# Minibinder substitutions against a Streptomyces ricin B lectin domain-containing protein

Target, a ricin B lectin domain-containing protein from Streptomyces (possibly one domain of it): MTARQLANALSTRVNAQLKNVATGKCADLPAFEEGSVDGPVSQYNCRPTTKDNQLWDLEVADPDGGPGGASLFVIRNRKDGLCMDLPRYGSVAAGTKVTEYHCRPAADNQLWWLDPRSGGHWIRNAASDLCMSVVGGSSAGNDARLQVARCGSGTGEQRWSVVSVVKPS

Starting minibinder, 85 residues: SEQELIDEIAEIWTEIAEQQLAAWKYSLRESGNAGSITPKSVRKAVKKIVKENLKGLKVSAKYFGVSEKELKKRYLKLVKKAFKQ

Structure prediction before any mutation:
């Protein structure tokens, strides 16, 4: 893992796309603008503009509280201010769909950590120890829902790149 | 060399700090609070950003087997230069 990859995994990241390495698409809200509480999170063609609902902040909630001292963070959508969530309390089953909810950084079901892998990161849910994935696998298209799945399952759709869009000024 | 790696890691963390400050300013402008961006509030935001990043810098030092003390020293020098305004 490079020095840049590690530093990116350990820091609050803002105005970022979450790009799936296998599908080439970005985590997105299926509506054109704001999502809703309990609303779906899906993927769509990457559009790195500040007006799109594909921009997320990875906000560190606990900088070393994760497995192996990993940073735990919430994933807040910049368009609507809601966080990626697993709607059940505590540990959830594989196949549970990712939704949005009010941000609760004290709740384990909204806390994630980046686990470096060749060519990307697994985005692992702290409470469930499952990996963010795409319904339909590595050939999934636009509007495919995001879900959590057993880490290491599937055909490569669990690897994500965190791509910052806004440049310093 | 160890010093070259220290320089690289510190430069990367300095770039991250610059991006974090820019994002902080951007959020205030987008919410109609651009007037809250003052030299005093910027200095306070920078201090918070730097303090938070020191925890990750420690992990970077351990992972790459470089001196934490020397990495912190180099990083703080770079961020001071970058945020001199």

All structures and effects on binding here are a model's predictions, not measurements.

1. The binder is modified through R29E and N33K, and its predicted affinity rises sharply. Neither original residue holds a steady contact. E29, in helix 1, now grazes target K167, while loop residue K33 stays clear. Elsewhere, binder A22, Y26 and S27 gain packing on target V166, K167 and N15, respectively. An acid may suit that lysine better than arginine does, though neither substitution is tested alone. This mutant becomes the working design.

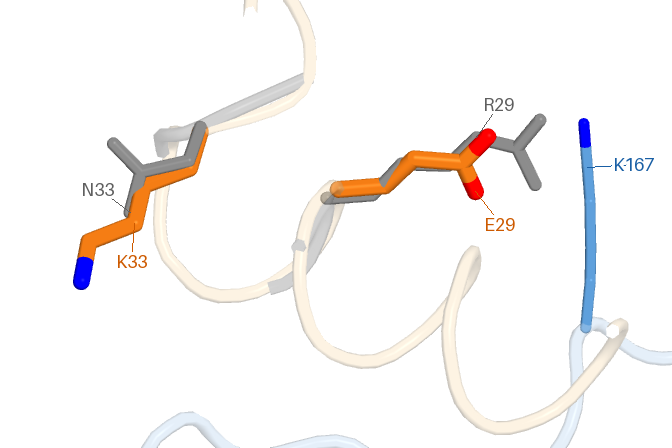
R29E and N33K near target K167, with the old binder laid onto the new pose, old side chains gray, new ones orange and target residues blue. Here and below, any dashes link polar atoms that lie close in one sampled model; the discussion ignores those that don't recur across predictions.

2. Introduced into this binder, S27G and V59I are a predicted improvement for binding. G27 gives up the serine's packing on target N15 and hydrogen bond to R78, only brushing both. In helix 2, V59 rests on target L10, and the larger I59 also reaches loop residues P63 and D64. That wider packing plausibly outweighs the lost bond. Both substitutions are kept.

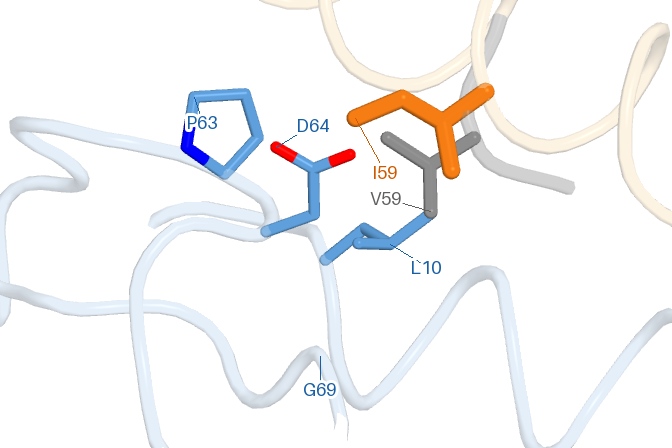
V59I beside target L10, P63, D64 and G69.

3. Modeling suggests that, upon A22I and Y26H, the binder loses much of its affinity. A22 lies against target V166, and Y26 along the tail from V165 to P168, but neither replacement keeps a steady contact. The pose shifts: binder W24 and I49 meet the tail instead, while binder Q20, A23 and I59 lose their contacts with target T12, V14 and D64. Isoleucine may be too bulky here, or histidine too small and polar. The mutant is dropped.

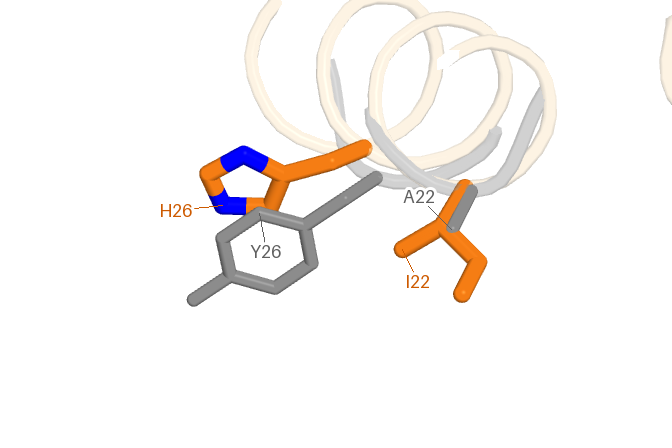
Y26H and A22I, with the old binder laid onto the new pose and no target residue close enough to draw.

4. The Y26F and S60D mutant is predicted to engage the target far less strongly than the working design does. The model cannot place it reliably. Phenylalanine keeps the ring that lines the target's tail but lacks the hydroxyl, while aspartate puts a charge where binder S60 skims the nonpolar target L6 and L10. Either could be costly, and neither is kept.

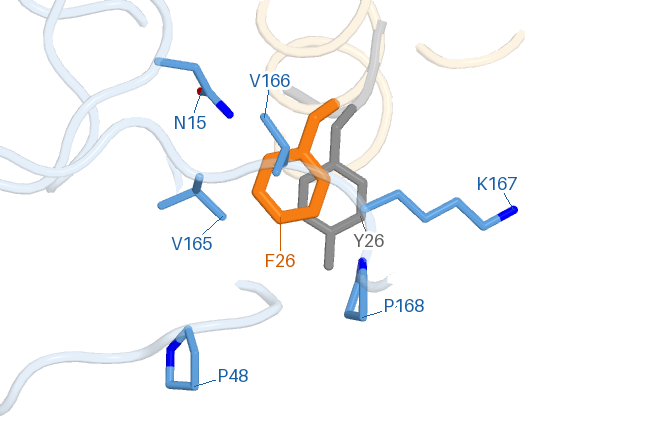
Y26F laid onto the earlier pose, with target N15, P48 and V165 to P168.

5. I12Q and I59R on the binder: predicted binding is far down against the working design. No dependable pose emerges. I12, in helix 1, normally sits against A3 and R4 of the target's N-terminal helix, and I59 covers target L10 and P63. Making both polar probably weakens the hydrophobic grip, and the mutant is set aside.

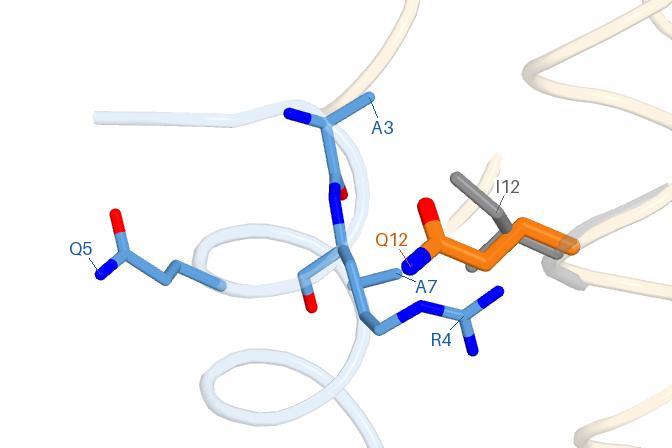
I12Q laid onto the earlier pose, with target A3, R4, Q5 and A7.

6. Computationally, the binder carrying G27E and E30T compares very unfavorably with the working design. E27 forms a salt bridge with target R78, which glycine only brushes. However, T30 loses the glutamate's light touch on target T49 and T50, and binder Y26 comes off target K167. These small losses hardly explain so large a drop, but a new salt bridge clearly does not guarantee a gain. Neither substitution is retained.

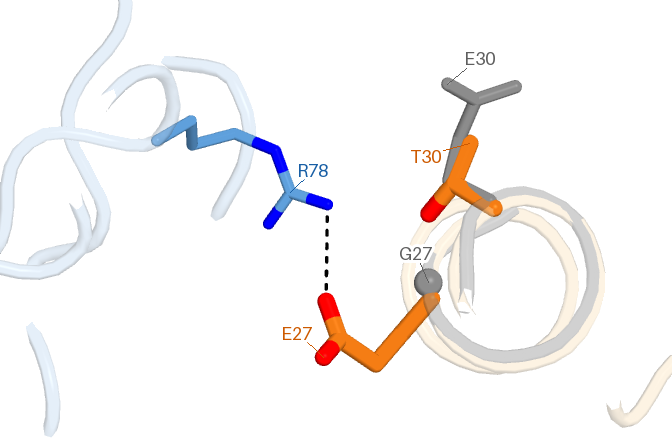
G27E and E30T near target R78, with the old binder laid onto the new pose.

7. Q20Y and F64D modify the binder, and its expected affinity falls steeply. Its placement becomes uncertain. Q20 ordinarily hydrogen bonds to the backbone of target T12, and F64, in helix 2, nestles against target T2, A3 and L6. Tyrosine may not fit the geometry of that bond, and aspartate is a poor substitute for a nonpolar ring. The working design stands.

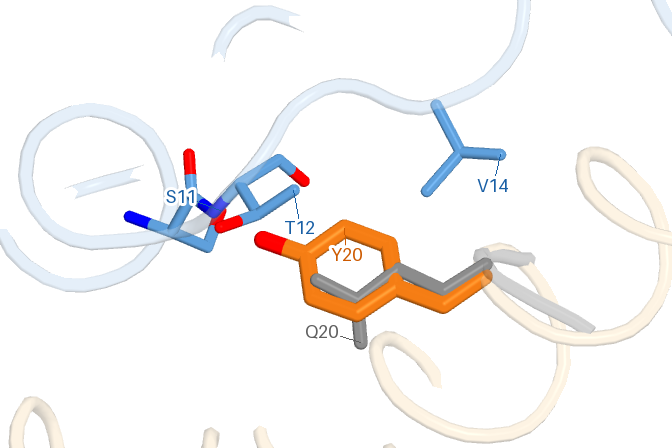
Q20Y laid onto the earlier pose, with target S11, T12 and V14.

8. In this binder, E8M and I59W are a major predicted setback. The model finds no convincing complex. E8 only grazes target A3, whereas I59 fits against target L10, P63 and D64. Tryptophan may be too large for that space, although the methionine could contribute. Both are discarded.

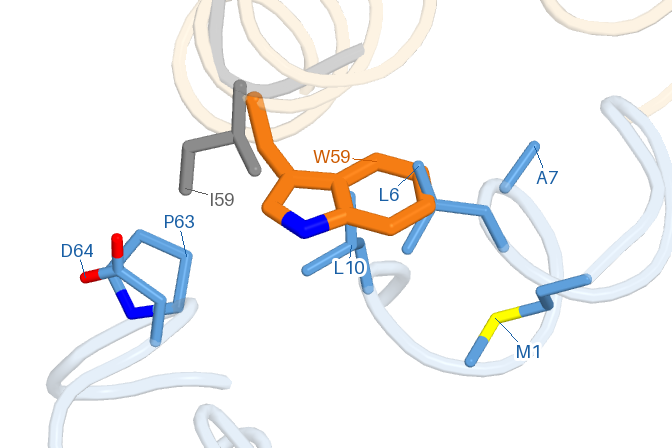
I59W laid onto the earlier pose, with target M1, L6, A7, L10, P63 and D64.

9. With E15R and I59V, modeling suggests that the binder loses a great deal of affinity. No reliable pose remains. E15 forms a salt bridge with target R4, so arginine would replace attraction with repulsion. Valine at 59 is compatible with a pose in the starting design, making the charge reversal the likelier cause. The mutant is not kept.

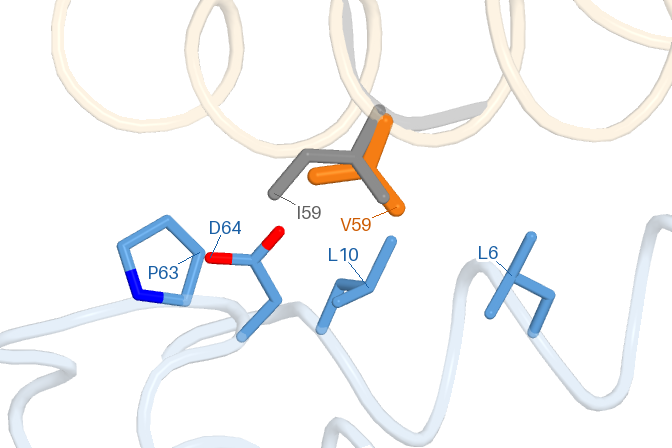
I59V laid onto the earlier pose, with target L6, L10, P63 and D64.

10. The I12W and Y63F mutant is expected to engage the target much less strongly than the working design. It has no trustworthy pose. Tryptophan may crowd target A3 and R4, where I12 fits, while phenylalanine removes the hydroxyl from a ring lying against target M1 and L6. Their effects cannot be separated, and both are dropped.

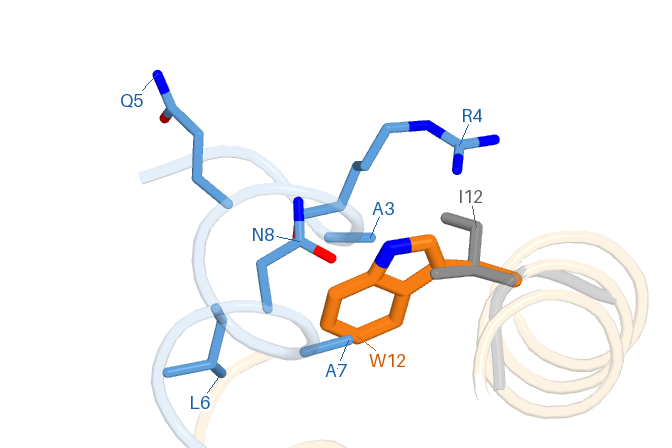
I12W laid onto the earlier pose, with target A3 to N8.

11. E30I and G56Q on the binder: predicted binding is up against the working design. G56, in helix 2, hardly reaches target L10. Q56 packs against target L10 and P63 and hydrogen bonds to S71 and the L10 backbone, apparently filling a gap with a well-matched amide. I30 trades the glutamate's faint contact with target T49 and T50 for light contact with N15, P48, T49 and L55. Binder Y63 also gains a hydrogen bond to the backbone of target M1. Q56 looks the larger contributor, and both substitutions enter the working design.

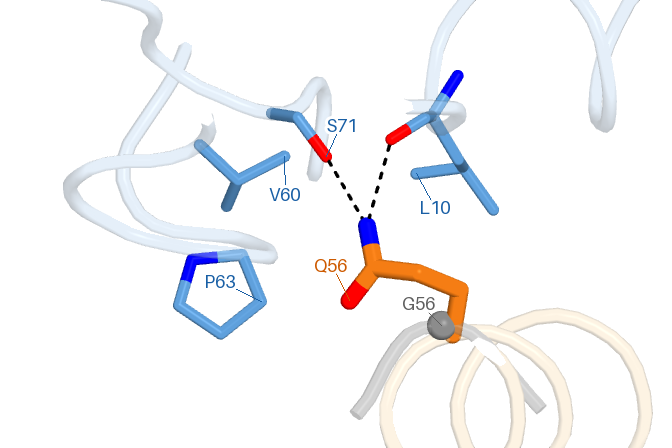
G56Q with target L10, V60, P63 and S71.

12. Computationally, the binder carrying Q19H and I59V binds comparably to the working design. H19 packs against target V166, which glutamine only skims. V59 keeps target L10 and D64 but loses P63, and binder I30 settles onto target L55. Small gains and losses may cancel. Valine's tolerance here again points to E15R in mutant 9. The working design is unchanged.

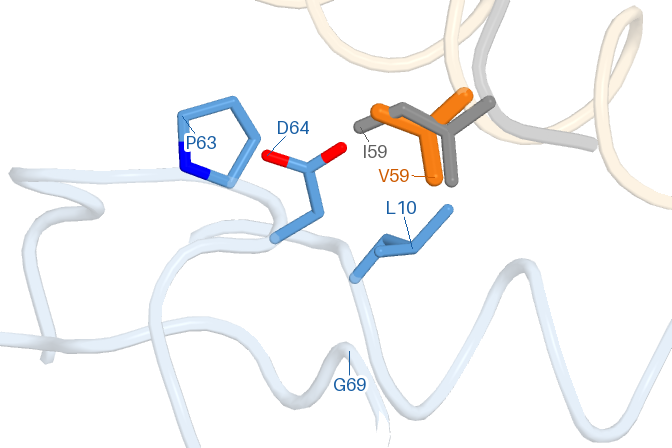
I59V beside target L10, P63, D64 and G69.

13. The binder is altered through Q19G and L28F, and its predicted affinity falls sharply. Like their predecessors, G19 and F28 only brush target V166 and R78, respectively. Binder A22 loses target V166, though binder Q20 and I30 gain packing on target V14 and L55, and the binder W24 backbone hydrogen bonds to target R78. The contacts do not explain the drop well; glycine at 19 may loosen helix 1. The mutant is set aside.

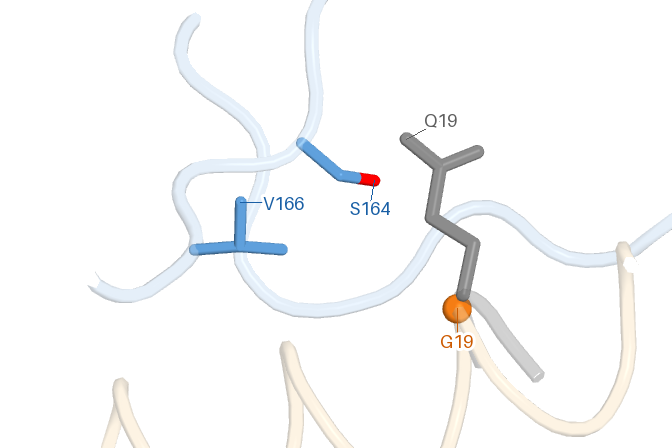
Q19G near target S164 and V166.

14. Introduced together, E8D and E15Q are a neutral change for predicted binding. The shorter D8 loses a marginal contact with target A3. Q15 replaces the salt bridge to target R4 with a hydrogen bond, suggesting that a neutral acceptor can serve that arginine about as well as an acid. Neither is carried forward.

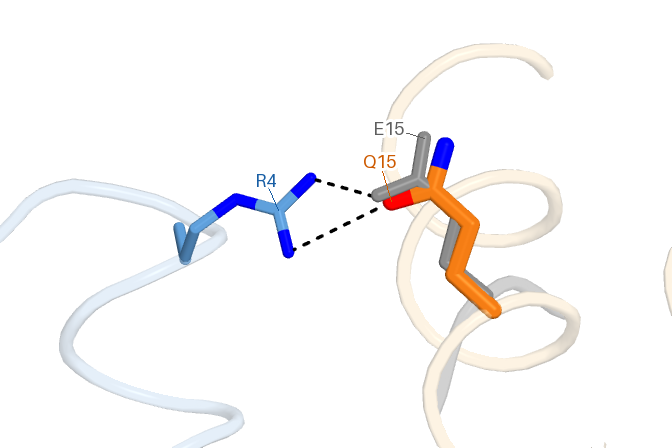
E15Q with target R4.

15. Modeling suggests that Q19V and Y26Q cost the binder much of its affinity. The model cannot settle on a pose. Y26 spans target T49 and V165 to K167, a surface that glutamine probably covers less well than a ring does. Valine, replacing a light contact with target V166, is also a weaker helix former. Both are discarded.

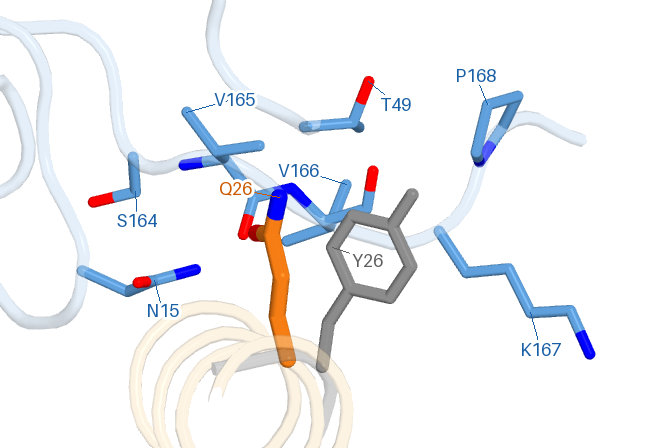
Y26Q laid onto the earlier pose, with target N15, T49 and S164 to P168.

16. The Q19A and I59Y mutant is predicted to engage the target far more weakly than the working design. Its pose is unresolved. Tyrosine, like tryptophan and arginine, may overfill the space beside target L10, P63 and D64. Alanine would remove only slight contact with target V166, but cannot be cleared, since glycine and valine at 19 also accompany large losses. The working design stays.

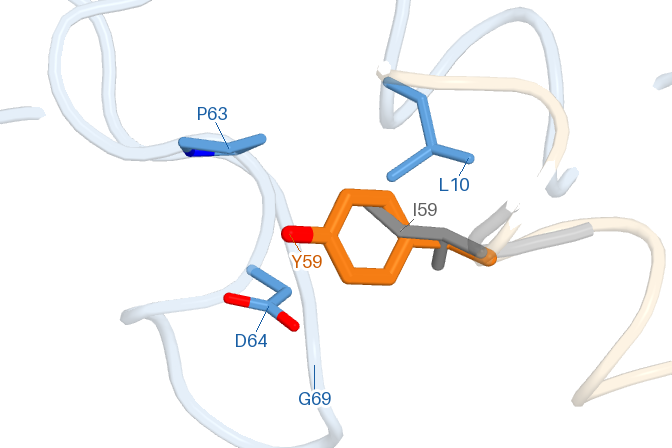
I59Y laid onto the earlier pose, with target L10, P63, D64 and G69.

17. E8G and I12M on the binder: expected binding is far below the working design's. No credible placement is found. Methionine is hydrophobic but may lack the compact, branched fit of I12 against target A3 and R4. E8 has little contact to lose, though glycine could destabilize helix 1. Neither is kept.

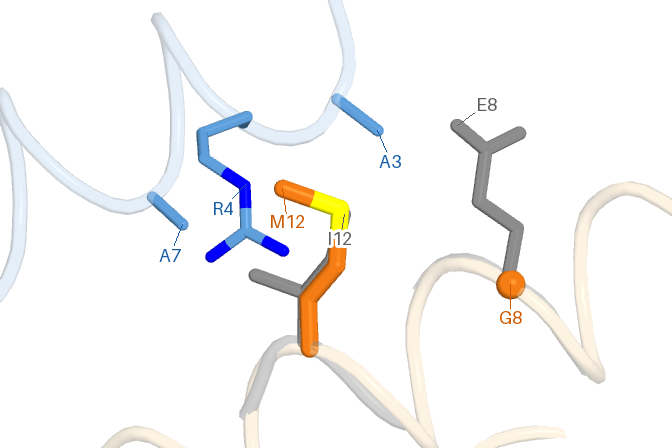
I12M and E8G laid onto the earlier pose, with target A3, R4 and A7.

18. Computationally, the binder carrying I16Q and A23W compares very poorly with the working design. The model gives no firm pose. I16 lies against target A7 and S11, and A23 against V14. Glutamine would make the first contact more polar, while tryptophan probably needs more room than the second offers. The mutant is dropped.

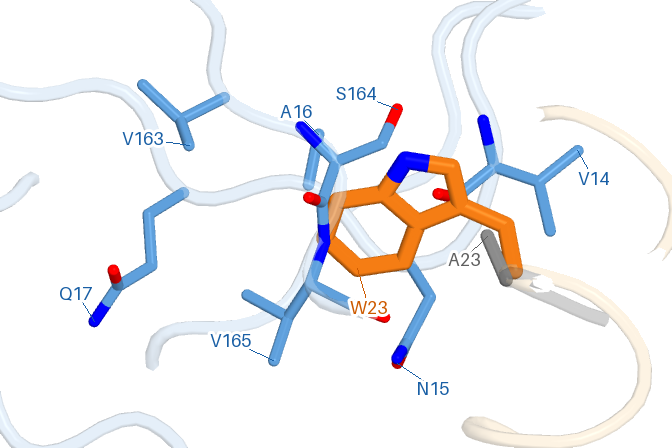
A23W laid onto the earlier pose, with target V14 to Q17 and V163 to V165.

The best design is mutant 11, carrying S27G, R29E, E30I, N33K, G56Q and V59I. It has a confidently modeled interface and is predicted to bind far better than the start.

Final sequence: SEQELIDEIAEIWTEIAEQQLAAWKYGLEISGKAGSITPKSVRKAVKKIVKENLKQLKISAKYFGVSEKELKKRYLKLVKKAFKQ

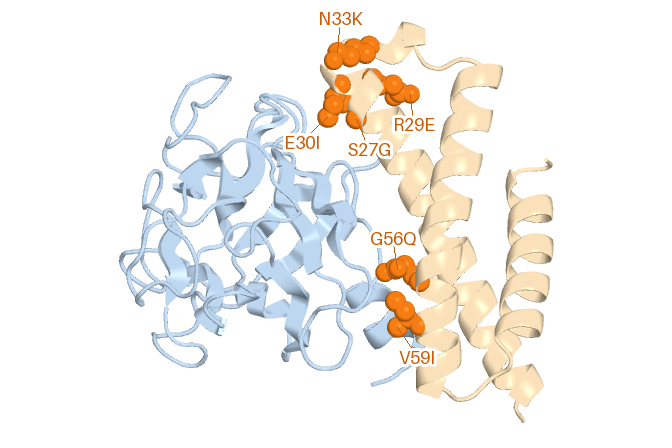
The final complex, with the target pale blue, the binder pale orange and side chains that differ from the start as orange spheres.

The predictions favor a binder that wraps the target's N-terminal helix in fitted hydrophobic side chains: I12, W13 and I16 from helix 1, and I59, Y63 and F64 from helix 2. Position 59 suits isoleucine or valine. Polar groups appear most useful where they have a partner: glutamate or glutamine at 15 for target R4, Q20 and E52 for target T12, and Q56 for target S71 and the L10 backbone. Further along helix 1, the predictions favor small A22 and A23 against target V166 and V14, tyrosine at 26 along the target's tail, and possibly an acid at 29 near target K167.

They disfavor a positive charge facing target R4, bulky residues at binder 23 or 59, polar replacements in the hydrophobic patch, and every tested replacement of I12 or Y26. Because substitutions come in pairs, these preferences for individual positions remain inferences.